The target is a bacterial single-stranded DNA-binding protein.

Target sequence: MRGYSKVIIMGNLTRDPELKYLPSGTAVTSFTVAVSRNYVLQSGEQREETSFFSVIVWGKQAENCNQFLKKGSPVFVDGRLRQRSWEDKDGQRRSVVEIVGFTVQFLGGRPSPEQEFEEQEEIPLPEEELPF

Starting binder sequence: DREEEILDNIVEMLKEFYPGMSDEEIRQMLIDNGREDAIDIYLDDKEYGYTPDMIAYFIVEWLKENQ

All structures and binding effects described here are computer predictions, with none measured in the laboratory.

Problem: What happens with methionine in place of Phe58, in the binder's fourth helix?

Solution: Predicted affinity decreases sharply. Phe58 rests against the target's Trp58 and Arg82, whereas the methionine variant cannot be placed reliably on the target. A flexible chain may be a poor substitute for a flat ring here. The starting sequence remains the working design.

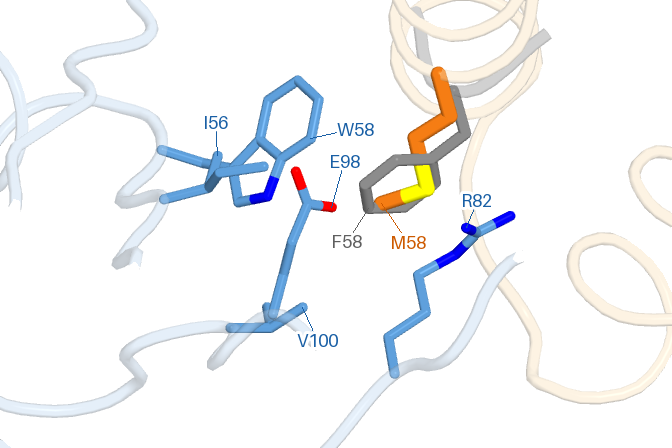
Methionine in place of binder Phe58 near target Trp58 and Arg82, with the old side chain gray, the new one orange and target residues blue. The close-ups each come from a single predicted structure, whose polar contacts are dashed; the text counts only contacts that most of the models share.

Problem: How does tryptophan in place of Glu65, later in that helix, fare?

Solution: The modelled interaction gets much stronger. Glutamate forms a salt bridge with target Arg84 and touches Trp86. Tryptophan gives up the charge pairing but lies across target Arg84, Trp86, Val96 and Glu98, and this broader coverage probably outweighs the loss. Trp65 enters the working design.

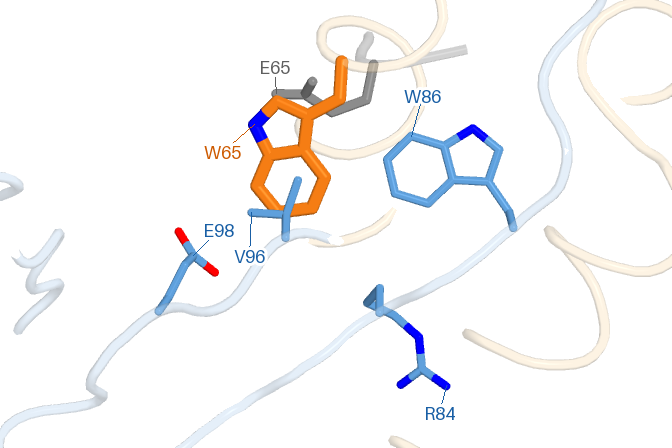
Tryptophan in place of binder Glu65, with target Arg84, Trp86, Val96 and Glu98.

Problem: With Trp65 present, what does methionine in place of the binder's Phe58 do?

Solution: Again, predicted affinity decreases steeply. The phenylalanine ring now contacts target Ile56 as well as Trp58 and Arg82, and methionine leaves no dependable binding arrangement. Trp65 does not appear to compensate, so Phe58 stays.

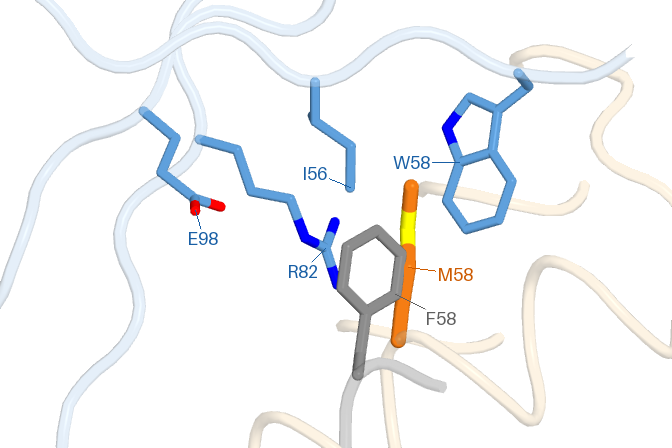
Methionine in place of binder Phe58, with target Ile56, Trp58, Arg82 and Glu98.

Problem: What follows from glutamate in place of Asp44, in the binder's third helix?

Solution: The modelled interaction is essentially unchanged. Either acid forms a salt bridge with target Arg84, whose flexible side chain can presumably accommodate the extra length. The working design keeps Asp44.

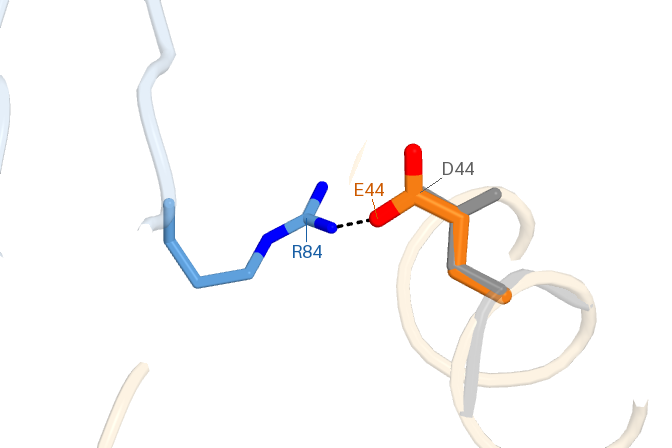
Glutamate in place of binder Asp44, with target Arg84.

Problem: What is the effect of asparagine in place of the binder's Trp65?

Solution: The modelled interaction gets weaker. The small polar side chain only grazes target Arg84 and abandons Trp86, Val96 and Glu98, which suggests that this patch suits a large ring. Trp65 is retained.

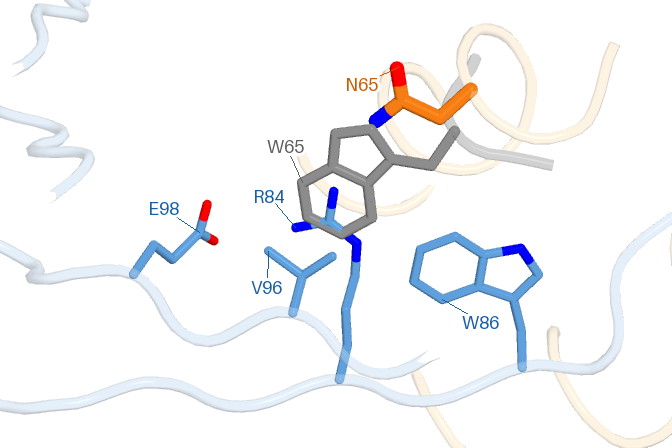
Asparagine in place of binder Trp65, with target Arg84, Trp86, Val96 and Glu98.

Problem: How does the binder respond to aspartate in place of Tyr48, in its third helix?

Solution: Predicted affinity increases. Tyrosine leans on target Arg80 and hydrogen-bonds to it. Aspartate has a backbone hydrogen bond with Arg80 and adds a salt bridge to target Arg84, which the binder's Asp45 now pairs with too. Negative charge seems well matched to this arginine-rich surface, and Asp48 is carried forward.

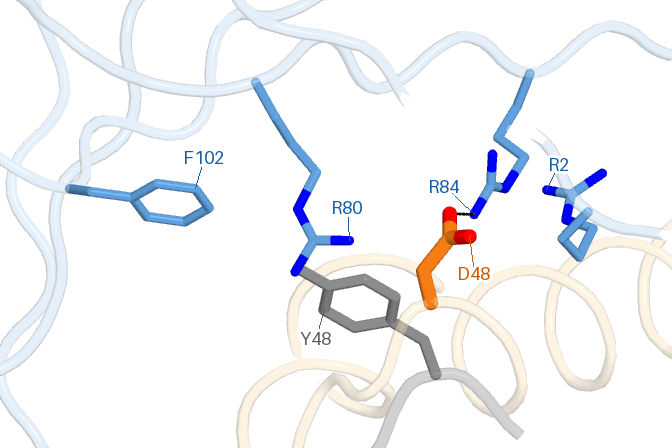
Aspartate in place of binder Tyr48, with target Arg2, Arg80 and Arg84.

Problem: What about leucine in place of Asp37, earlier in the same helix?

Solution: The modelled interaction gets far weaker. Both side chains touch target Trp86, but leucine cannot make aspartate's hydrogen bond to the backbone of target Glu87. The salt bridge from binder Asp48 to target Arg84 also disappears. Losing these polar anchors is a likely cause, and Asp37 remains.

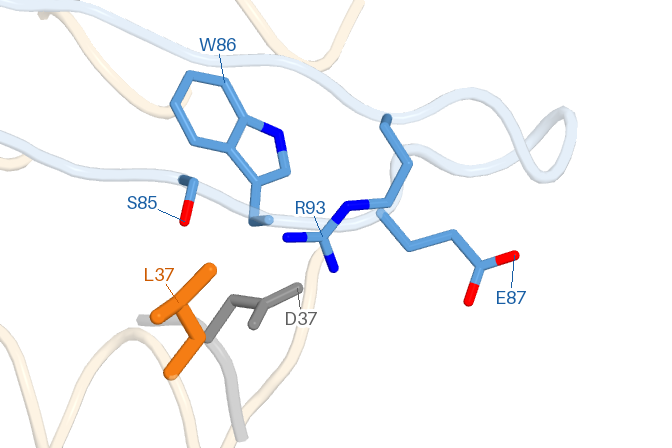
Leucine in place of binder Asp37, with target Ser85, Trp86, Glu87 and Arg93.

Problem: What does leucine in place of Asp53, in the binder's fourth helix, bring?

Solution: It brings a large decrease in predicted affinity. Aspartate sits against target Leu22 and hydrogen-bonds to Ser24 and Thr26. Leucine offers those hydroxyl-bearing residues no partner, which may be why the variant finds no convincing position. Asp53 is kept.

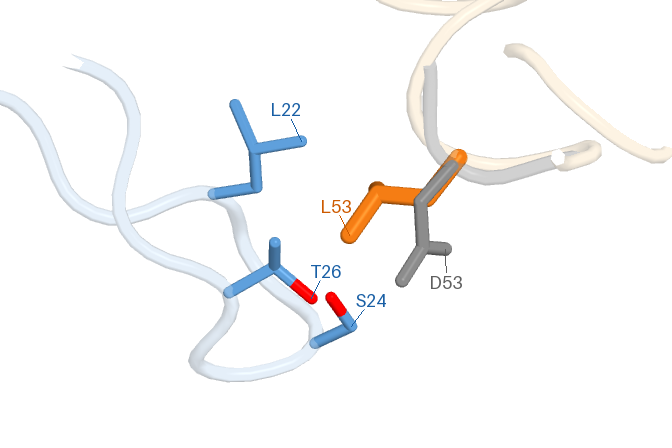
Leucine in place of binder Asp53, overlaid on the earlier design's pose, with target Leu22, Ser24 and Thr26.

Problem: How does glutamine in place of the binder's Asp48 compare?

Solution: Predicted affinity decreases. The backbone hydrogen bond with target Arg80 survives, but the neutral amide loses the salt bridge to Arg84. Since aspartate outperforms both tyrosine and glutamine, its charge probably matters. The working design holds on to Asp48.

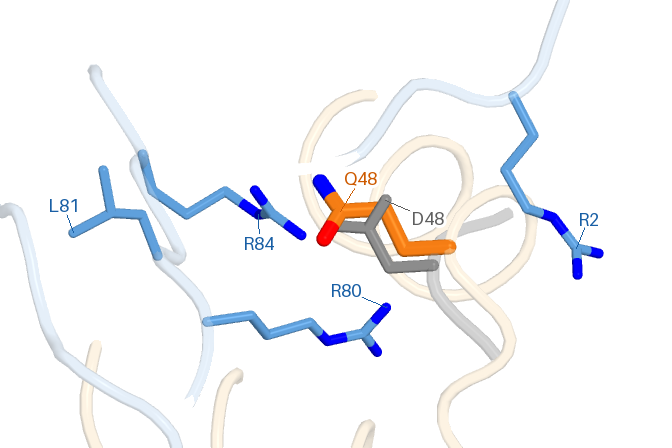
Glutamine in place of binder Asp48, with target Arg2, Arg80 and Arg84.

Problem: And next door, what happens with glutamine in place of Glu47?

Solution: Predicted affinity holds about level. Glutamate only brushes target Arg2 and glutamine makes no lasting contact, so there seems little to lose. Glu47 stays.

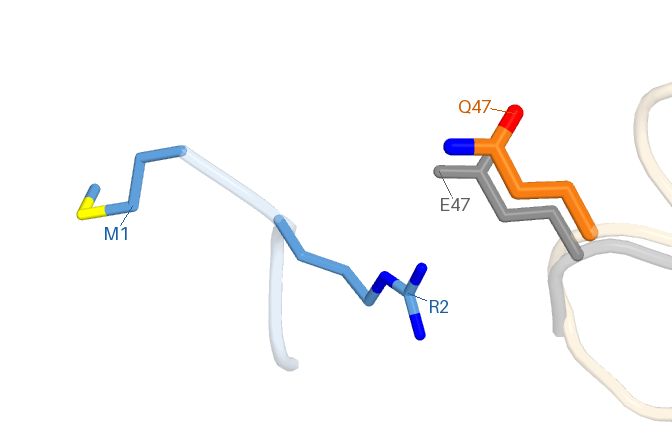
Glutamine in place of binder Glu47, with target Met1 and Arg2.

Problem: What comes of serine in place of the binder's Phe58?

Solution: The modelled interaction gets weaker. Serine hydrogen-bonds to target Arg84 but gives up the ring's contacts with Trp58 and Arg82, while binder Asp48 shifts its salt bridge from Arg84 to Arg80. The lost packing probably costs more than the new bond returns, though the contacts do not explain why serine does less harm than methionine. Phe58 remains.

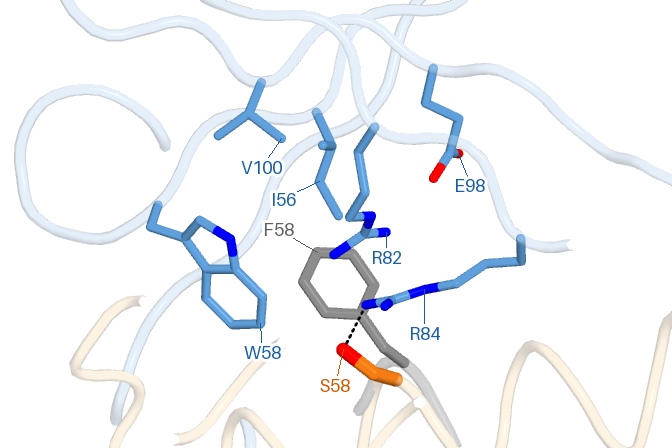
Serine in place of binder Phe58, with target Trp58, Arg82 and Arg84.

Problem: What is the result of leucine in place of Phe17, in the binder's first helix?

Solution: There is no appreciable change in predicted affinity. Phenylalanine touches target Leu22 and Pro23, while leucine reaches only Pro23. A smaller hydrophobic group appears sufficient, but the working design keeps Phe17.

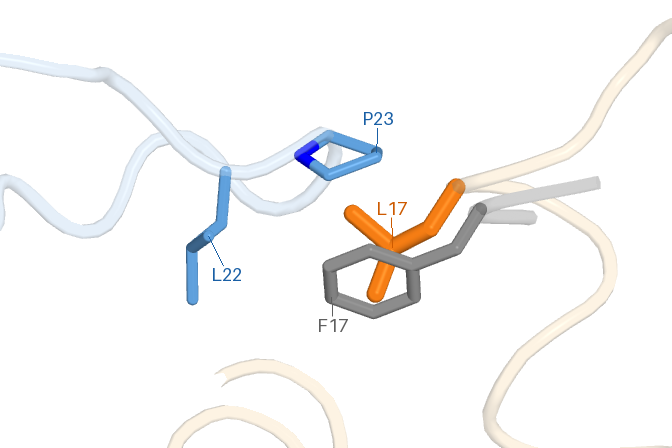
Leucine in place of binder Phe17, with target Leu22 and Pro23.

Problem: How does glutamine in place of Tyr50, in the loop before the binder's fourth helix, turn out?

Solution: Predicted affinity decreases greatly. Tyrosine lies against target Arg82 and Val100, and with glutamine the binder's placement becomes uncertain. The ring plausibly supplies a broad surface that a flexible amide cannot. Tyr50 is retained.

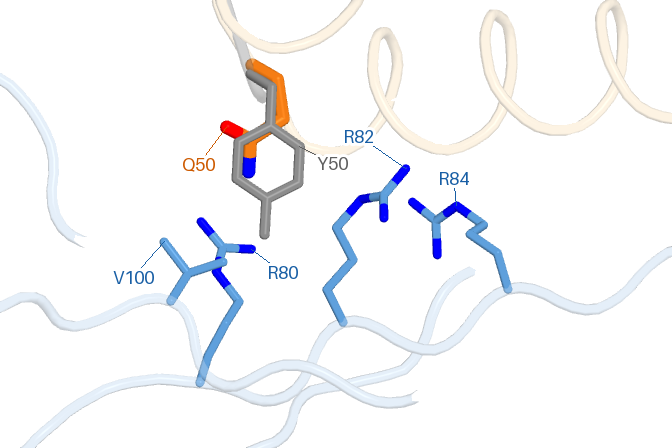
Glutamine in place of binder Tyr50, overlaid on the earlier design's pose, with target Arg82 and Val100.

Problem: Now that the binder carries Asp48, what does glutamate in place of Trp65 do?

Solution: It makes the modelled interaction weaker. Glutamate regains its salt bridge to target Arg84 and still touches Trp86, but loses Val96 and Glu98. Binder Asp45 and Asp48 also lose their pairing with Arg84, perhaps through competition. As with asparagine, reduced coverage is a likely cost, and Trp65 stays.

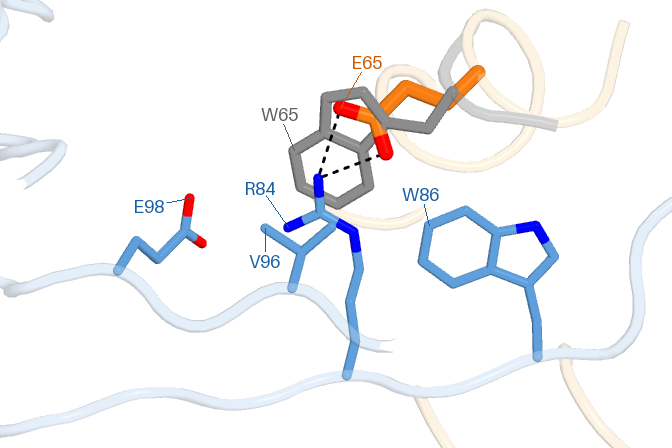
Glutamate in place of binder Trp65, with target Arg84, Trp86, Val96 and Glu98.

Problem: What happens with glutamine in place of Met54, in the binder's fourth helix?

Solution: The modelled interaction gets stronger. Both residues rest against target Trp58, so the local contacts do not explain the gain. Elsewhere, binder Glu61 exchanges an unfavorable closeness to target Glu98 for a salt bridge with Lys20. That may help, although weaker variants show the same shift. Gln54 joins the working design.

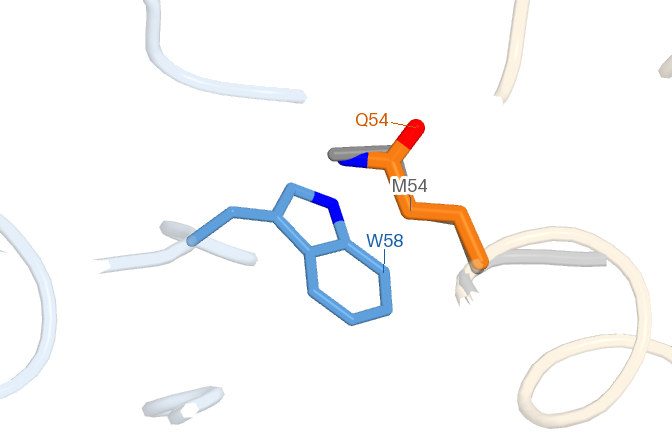
Glutamine in place of binder Met54, with target Trp58.

Problem: What is the effect of tyrosine in place of the binder's Phe58?

Solution: Predicted affinity decreases. Tyrosine keeps the contacts with target Trp58 and Arg82, adds Ile56 and Arg84, and hydrogen-bonds to Trp58. However, binder Ile41 loses target Arg84, Tyr50 loses Val100, and Asp48 loses its backbone bond with Arg80. The added hydroxyl may unsettle its neighbors, so a residue's own gains can mislead. Phe58 is kept.

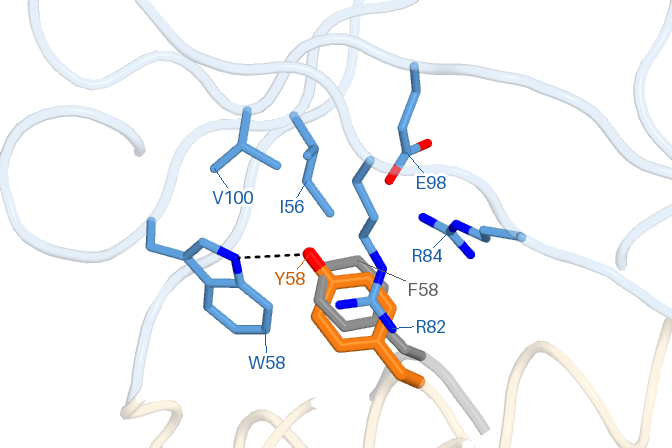
Tyrosine in place of binder Phe58, with target Ile56, Trp58, Arg82 and Arg84.

Problem: With Asp48 and Gln54 present, how does glutamate in place of the binder's Asp44 fare?

Solution: The modelled interaction stays much the same. Both residues touch target Arg84 and share a backbone hydrogen bond with it. Glutamate adds a salt bridge to no evident benefit, perhaps because binder Asp45 and Asp48 already pair with that arginine. Asp44 remains.

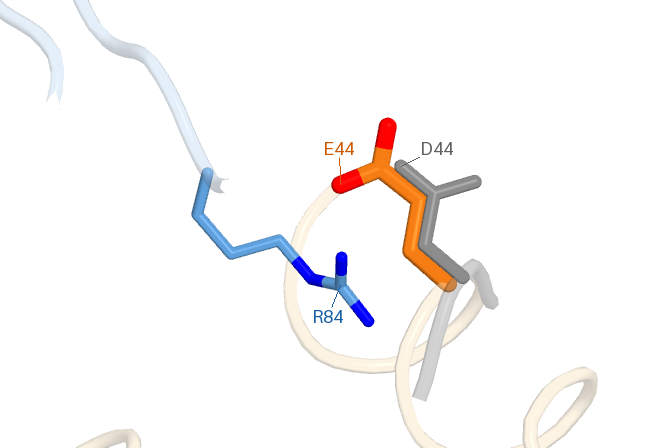
Glutamate in place of binder Asp44, with target Arg84.

The best design overall carries tryptophan in place of Glu65, aspartate in place of Tyr48 and glutamine in place of Met54. Its interface is modelled with confidence, and its predicted affinity is far higher than at the start.

Final binder sequence: DREEEILDNIVEMLKEFYPGMSDEEIRQMLIDNGREDAIDIYLDDKEDGYTPDQIAYFIVEWLKWNQ

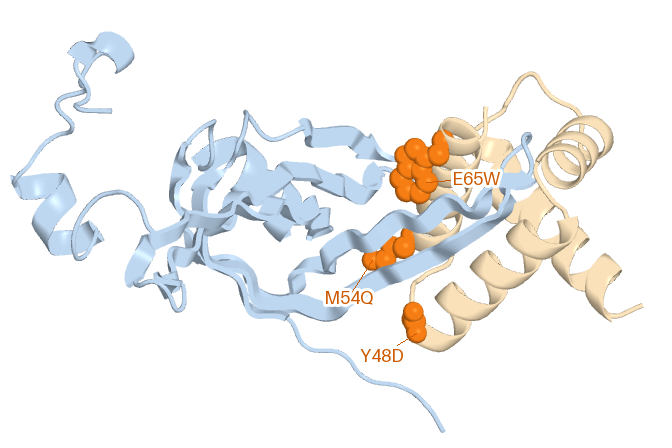
The whole final complex, with the target pale blue, the binder pale orange and the side chains that differ from the start as orange spheres.

Against this target, the predictions favor a binder that combines aromatic rings with well-placed acids. The preferred rings are tryptophan at binder position 65, over target Trp86 and Val96; phenylalanine at 58, against target Trp58 and Arg82; and tyrosine at 50, against target Arg82 and Val100. Aspartate is favored at binder position 48 for target Arg84, at 37 for the backbone of target Glu87, and at 53 for target Ser24 and Thr26. Glutamine is preferred to methionine at 54. Binder Asp45, Tyr57 and Glu61 also contact the target, but no replacement tests them.

The predictions tolerate either acid at binder position 44, glutamine at 47 and leucine at 17. They argue against leucine for the hydrogen-bonding aspartates at 37 and 53, neutral residues at 48, smaller polar side chains at 50 and 65, and methionine, serine or even tyrosine at 58.